Scientist: How does the starting design sit? It is an antibody Fv against a 5' nucleotidase of the NT5C type from Bacteroidales.

The target is: MDEIPGLFANMKPMPGAIEAVRELQKHFDLYILSSVPWNNYSAPSDKVEWIRKNLDDVFHKRMIISHCKNLCKGDYLIDDREENGALDFEGEWIRFGNQRFHDWNSVVDYLYEQNGLL

The starting Fv, numbered sequentially along each chain, is: VH: EVQLLESGGGLVQPGGSLRLSCAASGFTFSRYSMSWVRQAPGKGLEWVSAIFAVTGSTYYADSVKGRFTISRDNSKNTLYLQMNSLRAEDTAVYYCAKRLKALDYWGQGTLVTVSS VL: DIQMTQSPSSLSASVGDRVTITCRASQSIEKYLNWYQQKPGKAPKLLIYAASNLQSGVPSRFSGSGSGTDFTLTISSLQPEDFATYYCQQSYLFYLLTFGQGTKVEIK

Colleague: Every structure and outcome here is computed, not measured in an assay. The heavy chain lies along a target helix, with CDR-H2 around Asn105, Val108 and Asp109 and CDR-H3 at Glu113. Its CDR-H1 reaches the target's terminal Leu118. Light-chain CDR-L3 covers the target loop from Gln99 to His102.

Scientist: Take heavy-chain F52L with light-chain Y92F. Phe52 rests against target Asp109, while Tyr92 lies along target Arg100 and hydrogen-bonds to it through the backbone.

Colleague: The predicted effect is strongly negative, and the mutant has no reliable placement. Losing either the ring at 52 or the hydroxyl at 92 could be responsible.

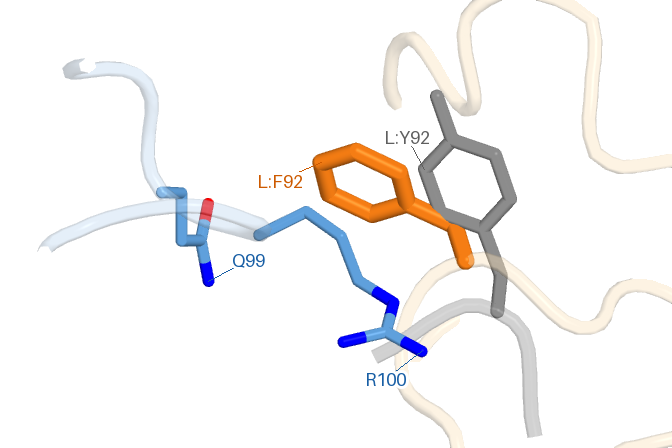
Light-chain Y92F near target Gln99 and Arg100, with the old side chain gray, the new one orange and target residues blue. Throughout, dashed lines are the polar contacts of just the one model drawn; the text counts only contacts that most of the models share.

Scientist: What about heavy-chain T55S? This CDR-H2 threonine touches target Asn105, Val108 and Asp109, and hydrogen-bonds to the aspartate.

Colleague: It scores about level with the starting design, which remains the incumbent. Serine loses the Val108 contact but keeps the hydrogen bond and adds a backbone one to Asp109. The methyl group seems dispensable.

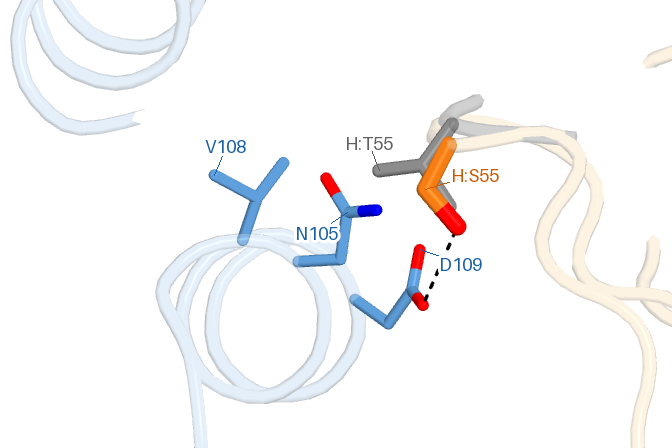
Heavy-chain T55S with target Asn105, Val108 and Asp109.

Scientist: And heavy-chain R31W with T55H? Arg31 leans on target Leu118, and Thr55 holds that bond to Asp109.

Colleague: This mutant scores far below the incumbent, and its position on the target is uncertain. Histidine may be too bulky against the helix, though the tryptophan could also be at fault.

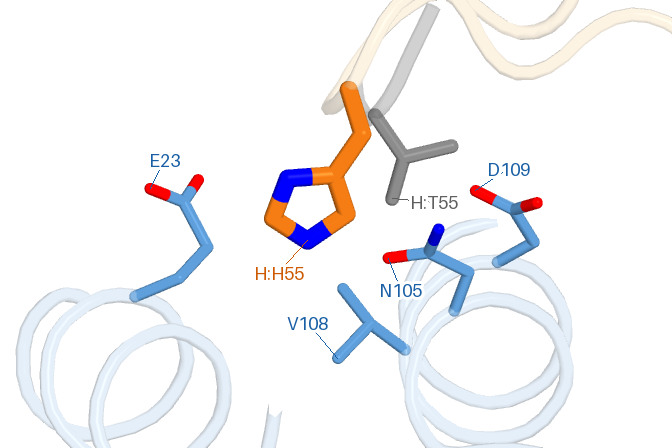
Heavy-chain T55H with target Glu23, Asn105, Val108 and Asp109.

Scientist: How does heavy-chain L100N fare? That CDR-H3 leucine only grazes target Leu118.

Colleague: The substitution is computed to be favorable, and the mutant becomes the incumbent. Asn100 just brushes target Glu113, while neighboring heavy-chain Lys101 now rests against that glutamate. The loop may settle better, but asparagine's own contacts explain little.

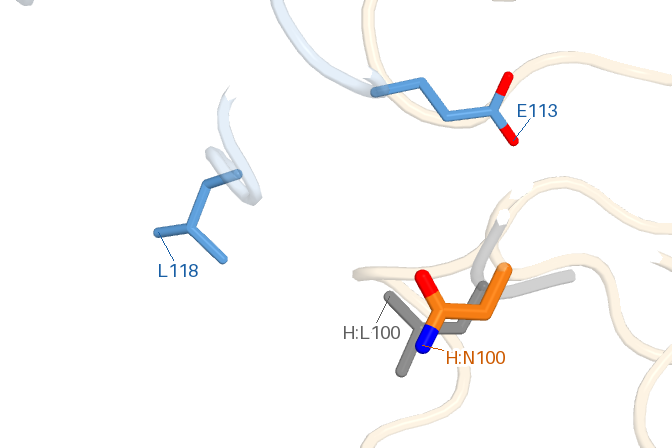
Heavy-chain L100N with target Glu113 and Leu118.

Scientist: Consider heavy-chain T55I with S57W. Thr55 hydrogen-bonds to target Asp109, and Ser57 to target Asn105.

Colleague: The pair is computed to be very unfavorable. Ile55 touches target Ala20, Asn105 and Val108, and Trp57 spreads over target Pro15, Gly16, Asp103 and Asn105. Both positions lose their hydrogen bonds, as does light-chain Tyr32 with target Tyr110. The added bulk may shift the Fv, and the new contacts apparently don't compensate.

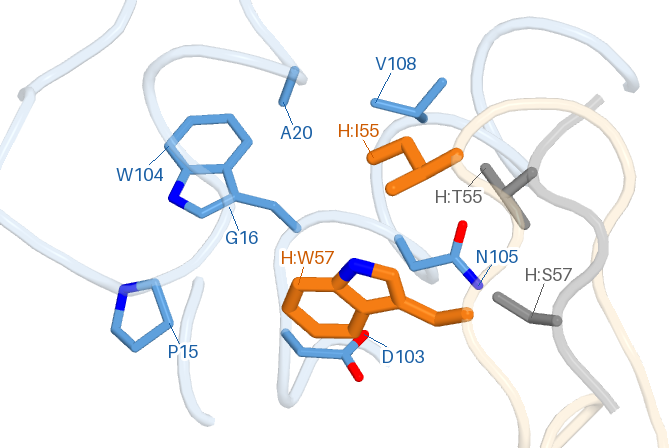
Heavy-chain T55I and S57W with target Pro15, Gly16, Ala20, Asp103, Asn105 and Val108.

Scientist: What of light-chain Y92Q with F94S? Tyr92 contacts target Arg100, and Phe94 nestles among target Arg100, Phe101, Ser106 and Tyr110.

Colleague: The predicted effect is sharply negative, with no dependable bound arrangement. Removing both rings probably strips much of the packing from CDR-L3, though their shares can't be separated.

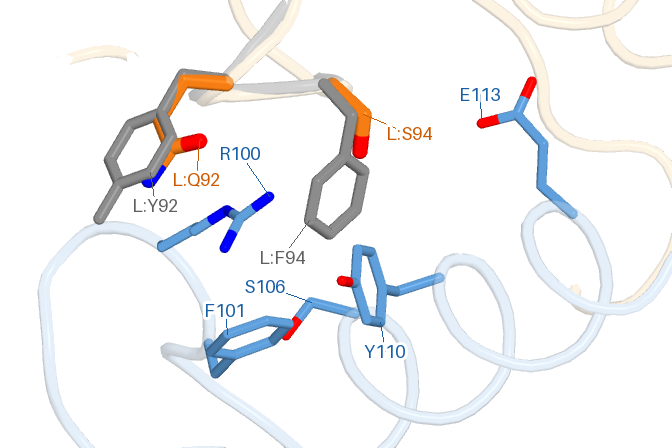
Light-chain F94S and Y92Q, laid onto the earlier design's pose, with target Arg100, Phe101, Ser106 and Tyr110.

Scientist: Suppose we have heavy-chain F52I with S57R. Phe52 lies against target Asp109, and Ser57 bonds to target Asn105.

Colleague: That scores well below the incumbent, and the complex is poorly defined. Both mutants lacking Phe52 fare badly, as do both with a large residue at 57, but each carries a second substitution.

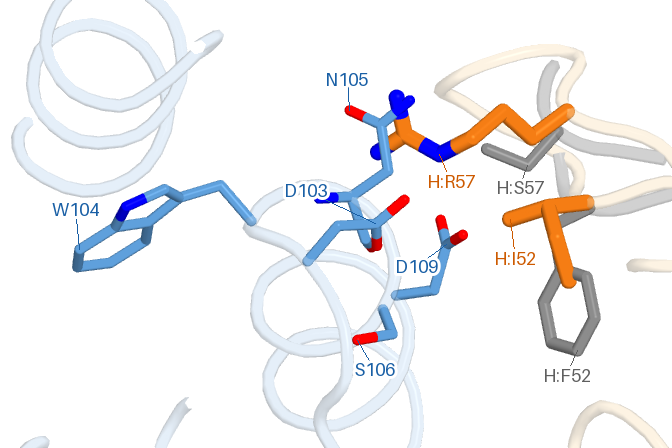
Heavy-chain S57R and F52I, laid onto the earlier design's pose, with target Asp103, Asn105, Ser106 and Asp109.

Scientist: And heavy-chain R31D with T58I? Arg31 touches target Leu118, while Thr58 in CDR-H2 has no consistent target contact.

Colleague: Together they score above the incumbent, and both are carried forward. Asp31 still touches Leu118, and Ile58 still has no regular partner. The contacts don't explain the gain, and neither substitution can take the credit alone.

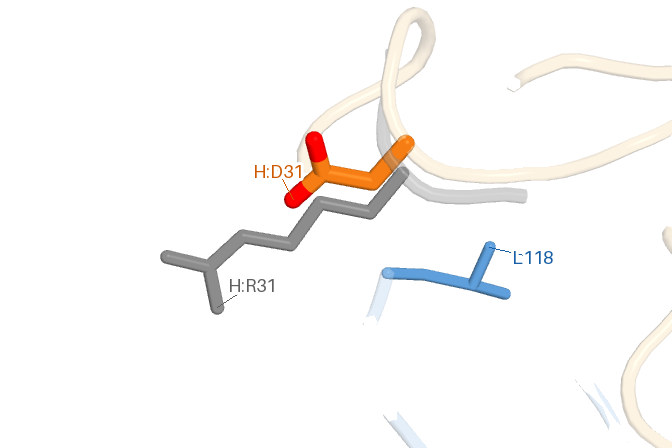
Heavy-chain R31D beside target Leu118.

Scientist: What happens with heavy-chain V54I and K101H? Val54 touches target Tyr112, and Lys101 lies against target Glu113 with a backbone hydrogen bond.

Colleague: The predicted effect is negative, so the incumbent stays. Ile54 reaches target Glu23 and Leu118 as well as Tyr112, and His101 keeps both Glu113 interactions. Perhaps losing lysine's positive charge beside a glutamate costs something, or isoleucine fits less comfortably.

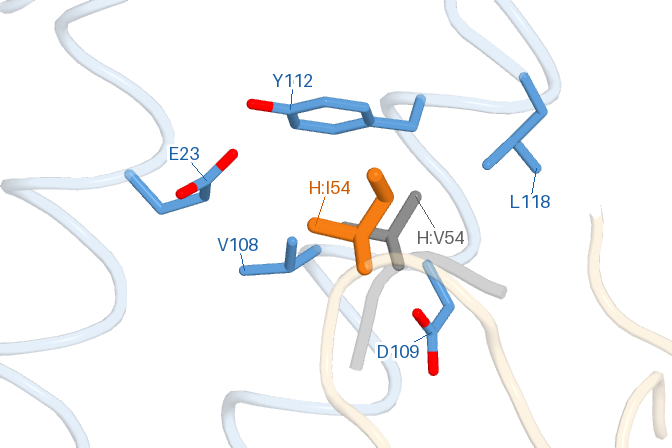
Heavy-chain V54I with target Glu23, Tyr112 and Leu118.

Scientist: How about light-chain E30Y? This CDR-L1 glutamate makes only glancing contact with target Arg100.

Colleague: It is computed to be strongly unfavorable. Tyr30 finds no lasting target contact. Glutamate may supply a longer-range attraction to the arginine, but the direct contacts don't account for so large a loss.

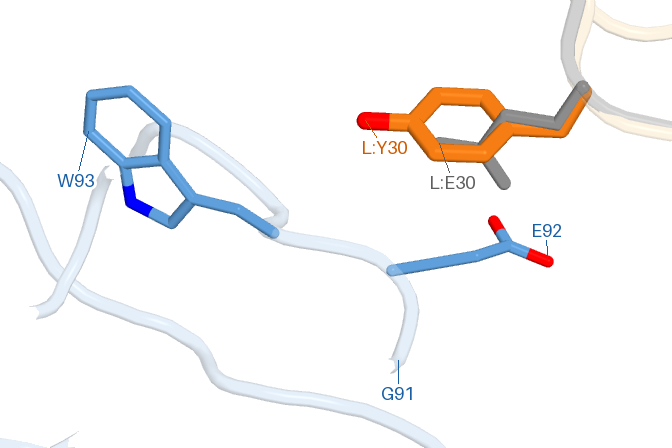
Light-chain E30Y, with the old binder laid onto the new pose, near target Gly91, Glu92 and Trp93.

Scientist: Take heavy-chain T55R with light-chain Y95N. Thr55 bonds to target Asp109, while Tyr95 touches target Arg100 and His102 and hydrogen-bonds to the backbone of target Gln99.

Colleague: The mutant falls far below the incumbent and cannot be placed with confidence. Arginine could in principle pair with Asp109, but may be too long for this spot. Losing the ring at 95 may also contribute.

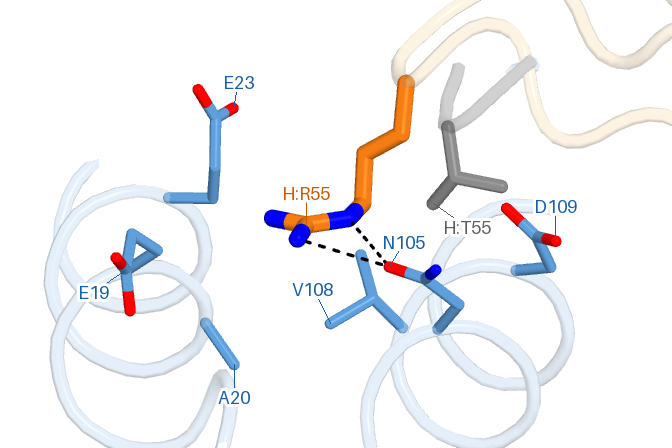
Heavy-chain T55R with target Glu23, Asn105, Val108 and Asp109.

Scientist: What about heavy-chain R99K with light-chain F94W? Arg99 forms a salt bridge with target Glu113, and Phe94 sits among target Arg100, Phe101, Ser106 and Tyr110.

Colleague: The predicted effect is heavily negative, and no trustworthy pose emerges. Lysine may miss arginine's bridging geometry, or tryptophan may overfill the space around 94.

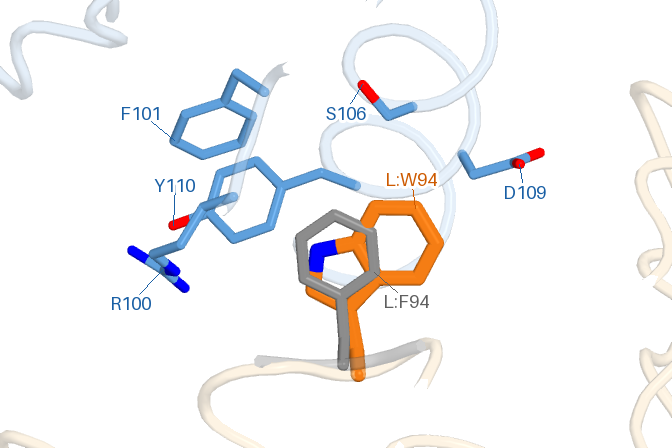
Light-chain F94W with target Arg100, Phe101, Ser106 and Tyr110.

Scientist: And light-chain Y95W alone? The tyrosine meets target Arg100, His102 and the Gln99 backbone.

Colleague: The computed outcome is essentially unchanged, so the incumbent keeps its tyrosine. Trp95 rests against Gln99 and His102 and hydrogen-bonds to the Arg100 backbone instead. It seems to trade one set of loop contacts for a comparable one.

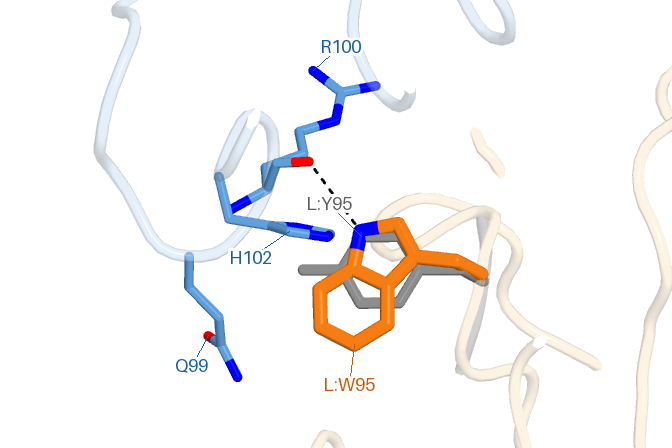
Light-chain Y95W with target Gln99, Arg100 and His102.

Scientist: How does light-chain Y92D do? Tyr92 has its side-chain contact and backbone bond with target Arg100.

Colleague: It scores far below the incumbent, with no settled binding mode. A negative charge near the arginine is evidently no replacement for tyrosine. The broad side chain probably supports Arg100 or the shape of CDR-L3.

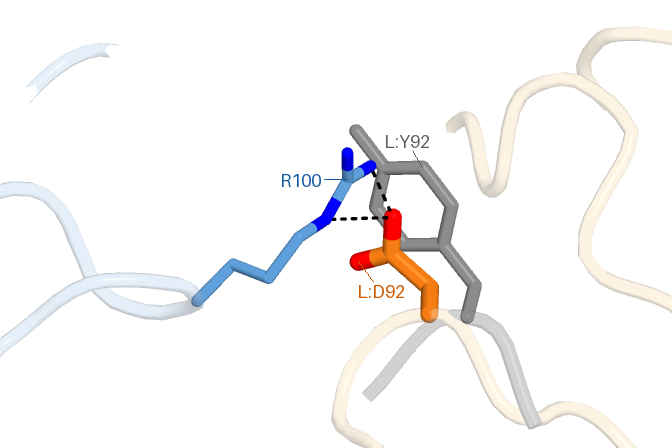
Light-chain Y92D beside target Arg100.

Scientist: And heavy-chain T55Y? The threonine sits against target Asn105 and Val108, with side-chain and backbone bonds to Asp109.

Colleague: This substitution is computed to be highly unfavorable. Tyr55 keeps the Asn105 and Val108 contacts but loses Asp109, and heavy-chain Tyr59 comes away from target His102. Since serine is tolerated and every larger residue tried appears in a poor mutant, the position seems to need a hydroxyl close to the backbone.

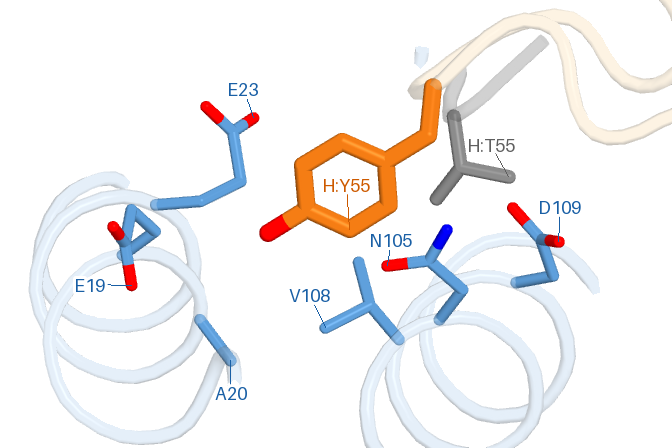
Heavy-chain T55Y with target Glu23, Asn105, Val108 and Asp109.

Scientist: What of heavy-chain N100F with light-chain Y95H? Asn100 skims target Glu113, and Tyr95 contacts target Gln99, Arg100 and His102.

Colleague: The predicted effect is positive, and this mutant becomes the incumbent. Phe100 lies against target Asn115 and Gly116, whereas His95 only brushes Arg100 and His102. Heavy-chain Lys101 gains a backbone-to-backbone bond with target Glu113. Heavy-chain Asp31 moves from target Leu118 to Leu117, and Ser57 from target Asn105 to Asp109. Better packing at the helix end is a plausible reason, though neither substitution is tested alone.

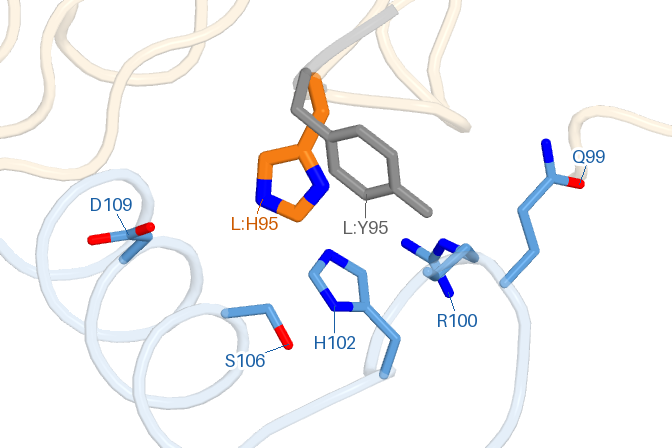
Light-chain Y95H with target Gln99, Arg100 and His102.

Scientist: Which design comes out best overall?

Colleague: That last mutant, carrying heavy-chain R31D, T58I and L100F and light-chain Y95H relative to the start. It scores far above the starting design, and its interface is predicted with confidence.

Its sequence is: VH: EVQLLESGGGLVQPGGSLRLSCAASGFTFSDYSMSWVRQAPGKGLEWVSAIFAVTGSIYYADSVKGRFTISRDNSKNTLYLQMNSLRAEDTAVYYCAKRFKALDYWGQGTLVTVSS VL: DIQMTQSPSSLSASVGDRVTITCRASQSIEKYLNWYQQKPGKAPKLLIYAASNLQSGVPSRFSGSGSGTDFTLTISSLQPEDFATYYCQQSYLFHLLTFGQGTKVEIK

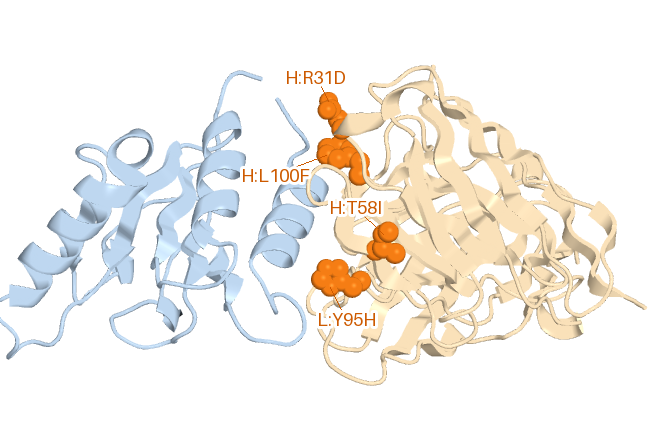
The whole final complex, with the target pale blue, the binder pale orange and side chains that differ from the start as orange spheres.

Scientist: So what does this target want from a binder?

Colleague: Along the target helix, the predictions favor a small hydroxyl residue at heavy-chain 55 to bond with Asp109. The best design flanks it with Phe52 and Ser57 and sets heavy-chain Arg99 and Lys101 against target Glu113, although those four are only ever changed in pairs of substitutions.

At the target loop, they favor light-chain Tyr92 against Arg100 and, less directly tested, light-chain Phe94 between target Phe101 and Tyr110. Light-chain Glu30 is worth keeping despite its faint contact. There appears to be more freedom at heavy-chain 31, 58 and 100 and at light-chain 95, where tyrosine, tryptophan and histidine all occur in designs that score well.

They argue against bulk at heavy-chain 55 and probably 57, against removing the rings at light-chain 92 and 94, and against trading established hydrogen bonds for extra contact area.